Client: My target is inosine triphosphate pyrophosphatase, which clears noncanonical purine nucleotides from cells.

Its sequence is: MSRPAITFVTGNAKKLKEFQAIIGDDSIKNQSVDLEEIQGSIKDISIKKVTAAAAQIKGPVLVEDTCLVFSALSKPGIELPGPYIKWFVDSVGVENLPKLLAGFEDKSAQTVCTFAFTEGPGEEIKLFQGITEGKIVEPRYNGDEVFGFDPIFEPIGFDQTFGEMDKSLKNTISHRFRALEKVKEFLKTRK

My starting minibinder, 84 residues long, is: QDAEEMIDFQIELMASRRGVSPDDIEYSRDPEENTYTLEADDPEDTSVVLQIDPDDEEYLERFFRRLNRYRASGMSLAEFYRLR

Predicted structure:
């Protein structure tokens, strides 16, 4: 029995571009939906987001949340800037985010990508999470295209920020790649 | 009471799909939202979650319509899961 097509619900063109580069599945539709911004843990926000998207689309949906977690500002269940990272970038600018850690010795951070999938309203939710460990550094770029917090995040094992990396290299180690590899495996078995 | 029957059946269904005992399904209640969350780890290192609002009358009606079809038909639990 063929399954209905999945809708990837995002209005972020850069997220969609990275998603398409990694997944490479033309059958997945894209739609932007006006969803409420909510407070909560990474998990709570992901669950509420996919639930709201499913209620509007009334079919299979996939949503994504990207978080940046500063170890010095965070503890279990309270990840900061966490899910609010987009507001921080939009409000004060990526170049000023390292200043939030000026009083802390610990500059360690995690990037966290969480995909949430459901077949429709009231169905089970699957969470697919990818995490990349690293640290917060002064902004460094390579080129003129900027994506979120990429210029200030330096993954462990590399001397480049995500903002400096060639996209093909970033897409082998990023939080989004690691989450999407799990989604990709799920899609193979969903058929 | 109808909500309790639904929650019990959903626990059984989730456990059956994962090949585990119903006792291995974690569930919790959010007292502020009056919702139940059923949760199990997926063998492929993912989490599976089902949230249930016991006061959502439309959801309950649809669930029991599906359940009654299941009981009348002799279908498997896997087939029931695929009903909408």
């Amino acid at each position: 029995m063929s399954r209905p097509a999945i809708t990837f619900v995002t209005g972020n063109a850069k997220k969609l571009k990275e998603f398409q580069a990694i997944i490479g599945d033309d059958s997945i539709k894209n739609q932007s939906v006006d969803l409420e911004e909510i407070q909560g843990s990474i998990k709570d926000i992901s669950i509420k987001k996919v639930t709201a998207a499913a209620a509007q689309i009334k079919g299979p949906v996939l949503v994504e949340d990207t978080c940046l977690v500063f170890s010095a500002l965070s503890k279990p269940g309270i990840e900061l800037p966490g899910p609010y990272i987009k507001w921080f970038v939009d409000s004060v600018g990526v170049e000023n985010l390292p200043k939030l850690l000026a009083g802390f010795e610990d500059k360690s951070a995690q990037t966290v990508c969480t995909f949430a999938f459901t077949e429709g309203p009231g169905e089970e939710i699957k969470l697919f999470q990818g995490i990349t460990e690293g640290k917060i550094v002064e902004p460094r770029y390579n080129g003129d295209e900027v994506f979120g917090f990429d210029p200030i995040f330096e993954p462990i094992g590399f001397d480049q920020t995500f903002g400096e990396m060639d996209k093909s290299l970033k897409n082998t180690i990023s939080h989004r790649f690691r989450a999407l590899e799990k989604v990709k495996e799920f899609l193979k078995t969903r058929k | 009471q109808d909500a309790e029957e639904m929650i019990d059946f959903q626990i059984e269904l989730m456990a059956s799909r994962r090949g585990v005992s119903p006792d291995d399904i974690e569930y919790s209640r959010d007292p502020e939202e009056n919702t139940y969350t059923l949760e199990a780890d997926d063998p492929e290192d993912t989490s599976v979650v089902l949230q249930i609002d016991p006061d959502d009358e439309e959801y309950l009606e649809r669930f029991f319509r599906r359940l009654n079809r299941y009981r009348a038909s002799g279908m498997s639990l896997a087939e029931f899961y695929r009903l909408r």

Where does it sit?

Consultant: Along the target strand from I125 to F128, beside an acidic loop carrying E119, E123 and E124 and helices that present K43, I47, K48 and K182. The binder's third strand pairs with that strand through backbone hydrogen bonds. All structures and binding effects here are computed predictions, presumably reasonable guesses but not measurements.

Client: The first design changes binder E to M at position 39, a second-strand residue that forms a salt bridge with target K43. Does it enhance binding?

Consultant: No, predicted binding is about the same, so the starting design remains the current lead. M39 only grazes target K43 and I47. Among other shifts, binder D41 picks up a bridge to K43, which may offset the loss.

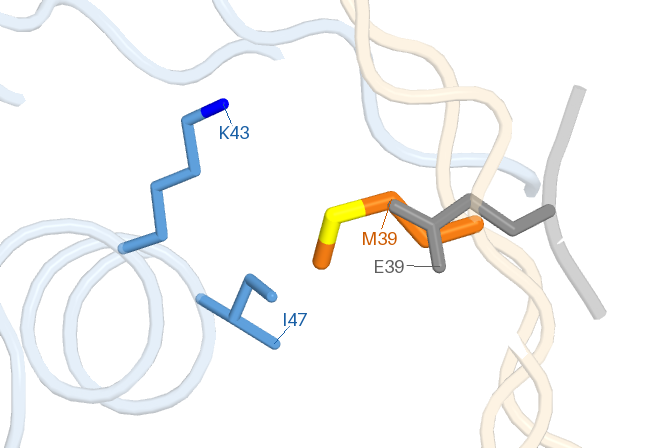
E to M at position 39 near target K43 and I47, with the old side chain gray, the new one orange and target residues blue. Dashes in these pictures mark polar contacts in a single prediction; the discussion ignores those that don't recur across predictions.

Client: Binder V48, on the third strand, rests against target E124. Should V to L at position 48 go into affinity maturation?

Consultant: It is optional; predicted binding seems unaffected, and valine stays. Leucine reaches target K126 as well as E124. Polar contacts appear elsewhere, but binder L50 loses touch with target E123, so the changes may cancel.

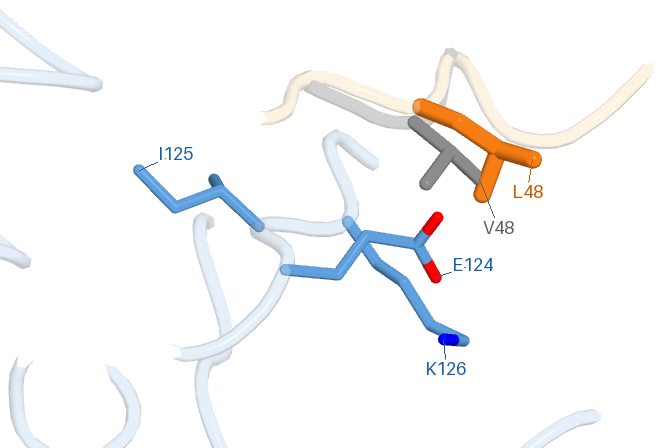
V to L at position 48, with target E124, I125 and K126.

Client: Next come E to K at position 39, R to H at 66, Y to H at 81 and R to Q at 84. Binder E39 and R84 bridge to target K43 and E119 respectively, Y81 brushes target E123 and E124, and R66 has no steady contact. Stronger or weaker than the current lead?

Consultant: Weaker, by prediction, and with no reliable placement on the target. Removing both bridges and putting lysine near target K43 could explain it, but no mutation can be blamed individually.

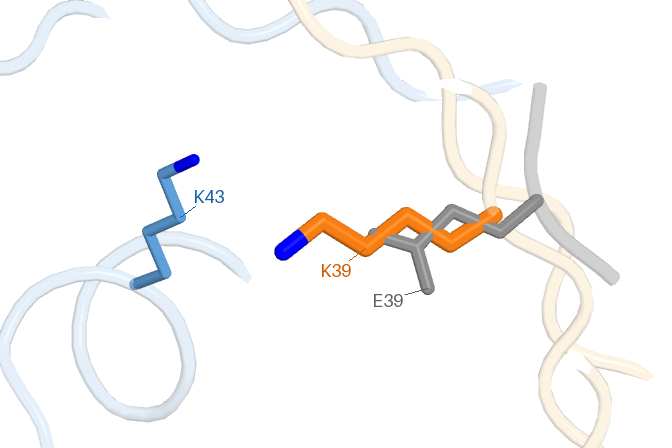
E to K at position 39, with target K43.

Client: Binder L83, in the terminal loop, has no lasting target contact. Does L to Q at position 83 enhance binding?

Consultant: Yes, it is predicted to, and this becomes the current lead. Q83 only brushes target R3, so the contacts hardly explain the gain. A polar side chain may simply suit this loop better.

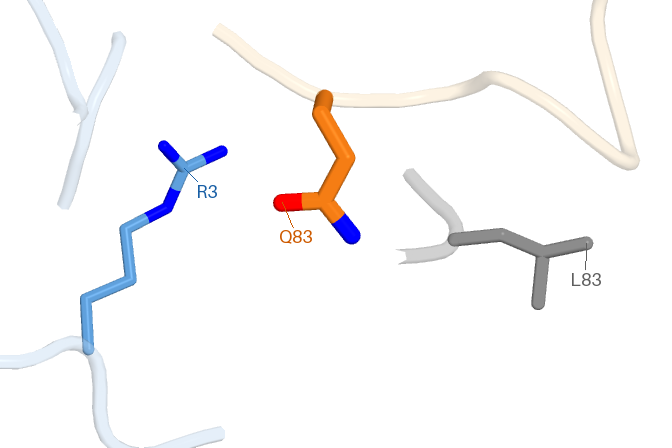
L to Q at position 83 near target R3, with the old binder laid onto the new pose.

Client: Binder S47, on the third strand, touches target L127 and shares a backbone hydrogen bond with it. Should S to L at position 47 go forward?

Consultant: Yes; it seems to boost modelled binding and joins Q83 in the current lead. L47 keeps both interactions and also lies against target K43. The larger, nonpolar side chain probably covers L127 and the hydrocarbon stem of that lysine better.

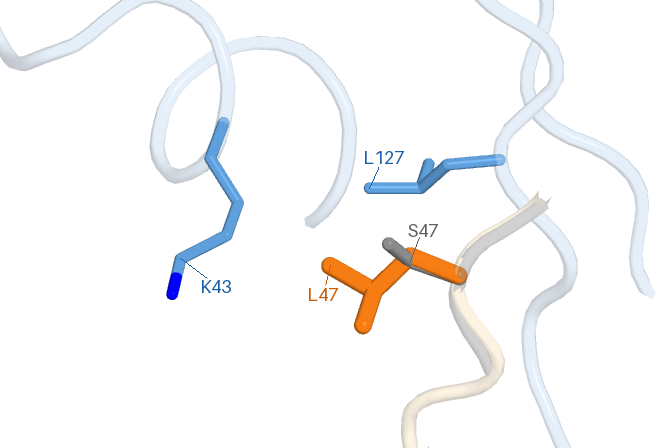
S to L at position 47, with target K43 and L127.

Client: On that strand, binder T46 contacts target F128, and binder V48 contacts target E124. With T to I at position 46 and V to H at 48, is the binder stronger or weaker?

Consultant: Weaker in the prediction. I46 stays on F128, and H48 touches target E124 and K126. However, binder D42 loses its salt bridge to K126, and binder Q51 leaves target I47. Histidine may disturb its neighbours, though this pair alone cannot assign blame.

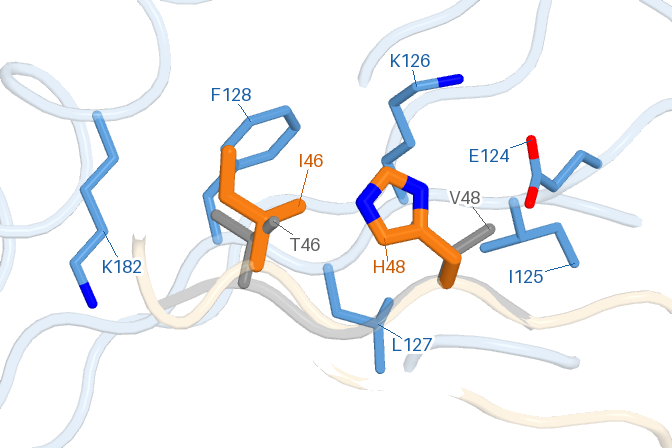
T to I at position 46 and V to H at 48, with target E124 through F128 and K182.

Client: Does V to H at position 48 alone, replacing the valine against target E124, enhance binding?

Consultant: No, predicted binding falls sharply, and no dependable pose emerges. The bulkier, more polar ring seems a poor substitute for a compact strand-former. The milder loss in the previous design suggests that I46 cushions the damage.

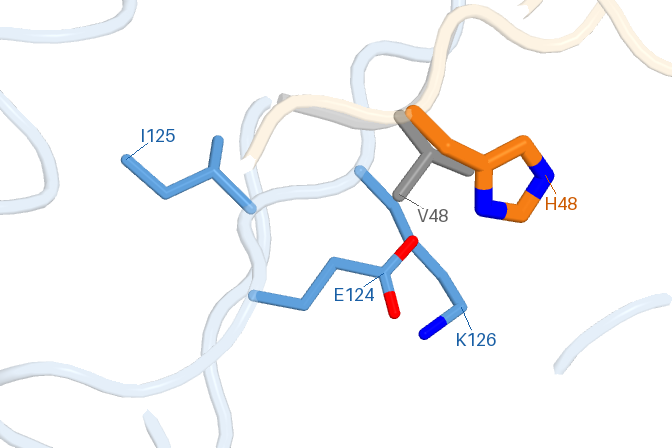
V to H at position 48, with target E124, I125 and K126.

Client: Binder L50, further along the strand, lies against target E123 and E124. Should L to K at position 50 go into maturation?

Consultant: No; it seems to undermine computed binding. K50 touches E124 and hydrogen-bonds to the backbone of target G122, while binder Y59 loses its packing against G122. Although the loop is acidic, nonpolar packing apparently matters more here than opposite charge.

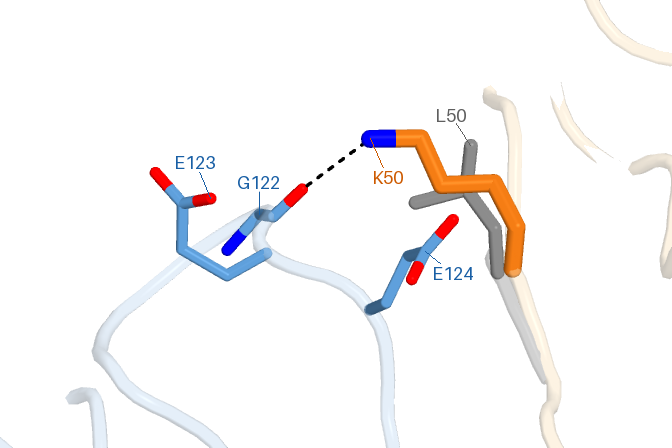
L to K at position 50, with target G122, E123 and E124.

Client: V to L at position 48 returns, now in the current lead, where valine still meets target E124. Stronger or weaker?

Consultant: Much weaker, as modelled. L48 still touches E124, but binder R18 loses its salt bridge to that residue. The same mutation is neutral without binder L47 and Q83, so the newer interface may have less room for it.

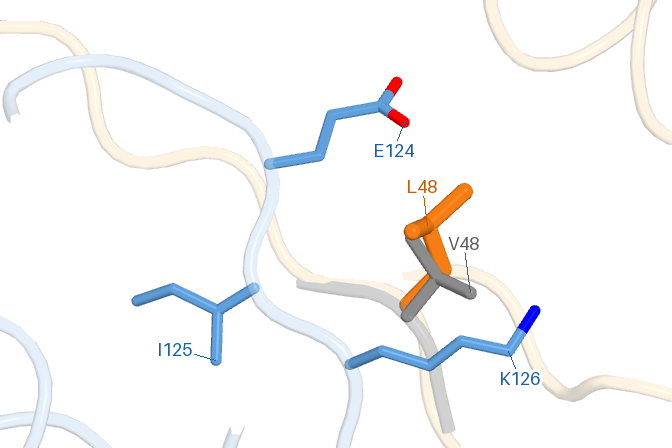
V to L at position 48, beside target E124, I125 and K126.

Client: Another design combines E to F at position 33, L to W at 47, V to Y at 48 and Q to A at 51. Binder loop residue E33 bridges to target K48. On the strand, L47 meets target K43 and L127, V48 target E124, and Q51 target I47. Does this enhance binding?

Consultant: No, it is expected to reduce binding greatly, and its placement is uncertain. Adjacent large aromatics may obstruct strand pairing, but their effect cannot be separated from removing the other two side chains.

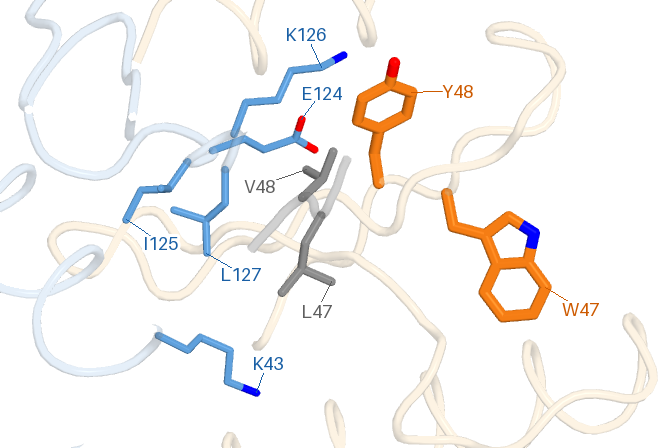
L to W at position 47 and V to Y at 48, laid onto the earlier pose, with target K43 and E124 through L127.

Client: Binder R82, in the third helix, has no stable partner on the target. Should R to D at position 82 go forward?

Consultant: Optional; predicted binding seems unaffected, and the current lead stands. D82 finds no steady partner either, which probably explains why reversing the charge matters little.

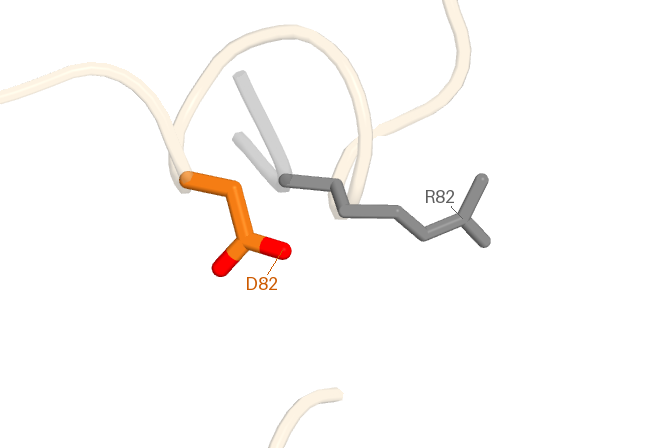
R to D at position 82, with no target residue close enough to draw.

Client: What about L to A at position 50, shortening the side chain against target E123 and E124? Stronger or weaker?

Consultant: Far weaker by prediction, without a trustworthy pose. Alanine probably cannot fill the space leucine occupies. Together with the lysine result, this suggests a need for both bulk and nonpolar character.

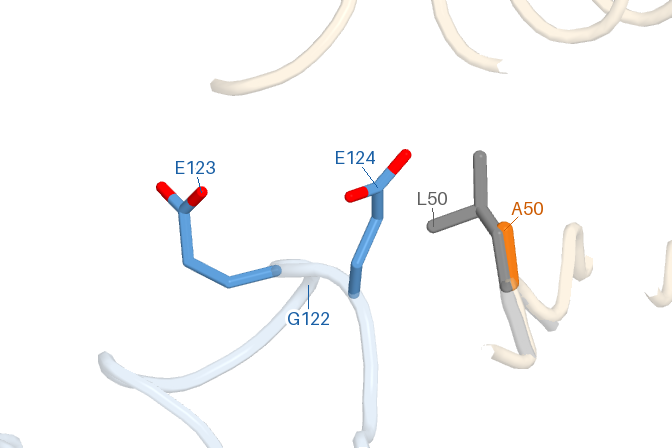
L to A at position 50, with target G122, E123 and E124.

Client: Does E to A at position 39, replacing the glutamate that bridges to target K43, enhance binding?

Consultant: No, it reduces predicted binding. A39 makes no steady contact, and a new bridge from binder R84 to target E123 apparently fails to compensate. Methionine may be tolerated in the starting design because it retains some reach and binder D41 takes up the bridge.

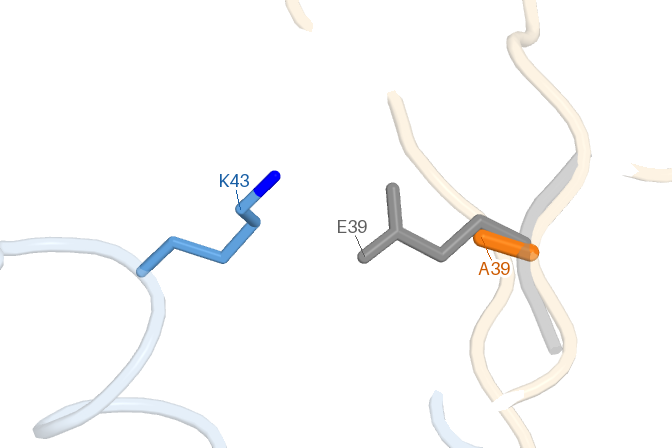
E to A at position 39, with target K43.

Client: Now take E to D at position 12, T to I at 46, L to R at 60 and R to D at 82. Binder T46 touches target F128; the others sit in helices without steady target contacts. Should this set go into maturation?

Consultant: Yes; it seems to boost predicted binding, and all four enter the current lead. I46 lies against both target K126 and F128, while the other three still lack steady contacts. Elsewhere, binder E44 hydrogen-bonds to target K182 as binder D45 loses its bridge there. Binder R62 bonds to the backbone of target P121, and binder R84 bridges to target E123. Isoleucine keeps threonine's strand-friendly branching and adds nonpolar surface, a plausible benefit, but no design tests it alone.

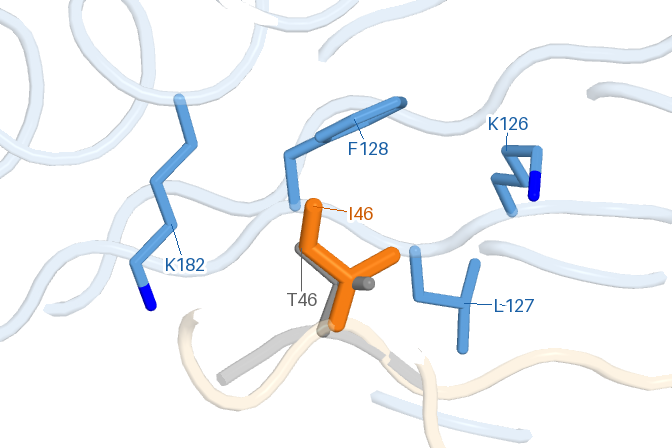
T to I at position 46, with target K126, L127, F128 and K182.

Client: Binder F9 and R65, in the first and second helices, make no steady target contact. With F to E at position 9 and R to E at 65, is the binder stronger or weaker?

Consultant: Stronger, as computed, so both are kept. Neither glutamate settles against the target. Binder Y59 gains a hydrogen bond to the backbone of target G122 and binder R84 a bridge to target E119, while binder R62 loses its bond to target P121. The effect may be indirect; the contacts do not clearly explain it.

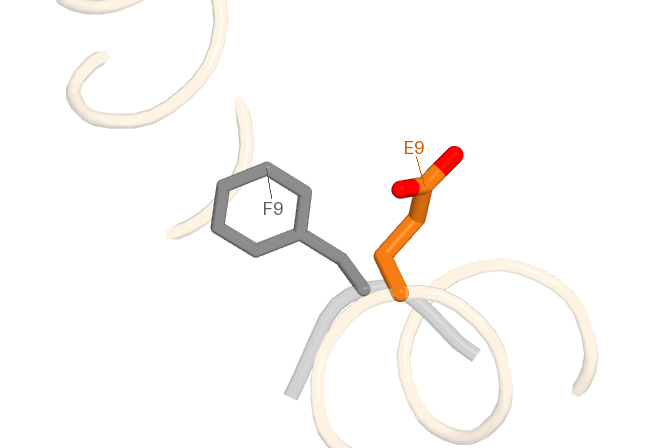
F to E at position 9, with no target residue close enough to draw.

Client: Which design is best overall?

Consultant: That last one, predicted to bind far better than the start, with a confidently modelled interface. It carries E9, D12, I46, L47, R60, E65, D82 and Q83.

Its sequence is: QDAEEMIDEQIDLMASRRGVSPDDIEYSRDPEENTYTLEADDPEDILVVLQIDPDDEEYRERFFERLNRYRASGMSLAEFYDQR

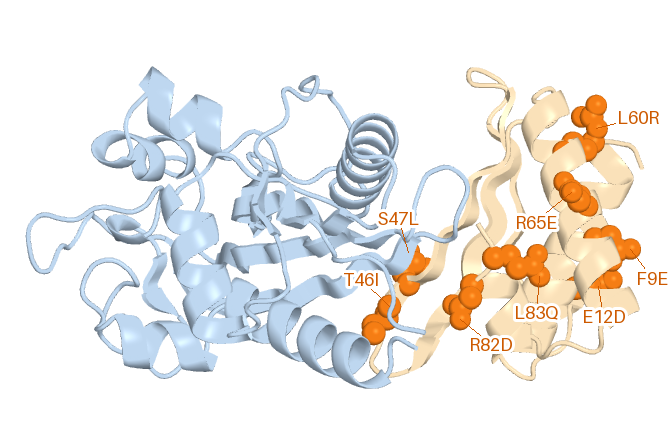
The final complex, with the target pale blue, the binder pale orange and side chains that differ from the start as orange spheres.

Client: So what does this target want from a binder?

Consultant: The predictions favor a paired strand, with binder positions 47 and 49 hydrogen-bonded to the backbones of target L127 and I125. Its side chains are aliphatic: I46 against target K126 and F128, L47 against target K43 and L127, a compact V48 against target E124, V49 against target I47, and a full-sized L50 against target E123.

Complementary charges surround that strand in the final model. Binder R17 and R18 pair with target E124, and binder R66 and R84 with target E123 and E119. Binder E39, D42 and D82 meet target K43, K126 and R3 respectively, though D82 alone brings no predicted gain.

The predictions disfavor enlarging position 48, shrinking position 50 or putting lysine there, and trimming position 39 to alanine. They also favor rechecking a tolerated mutation whenever its neighbours change.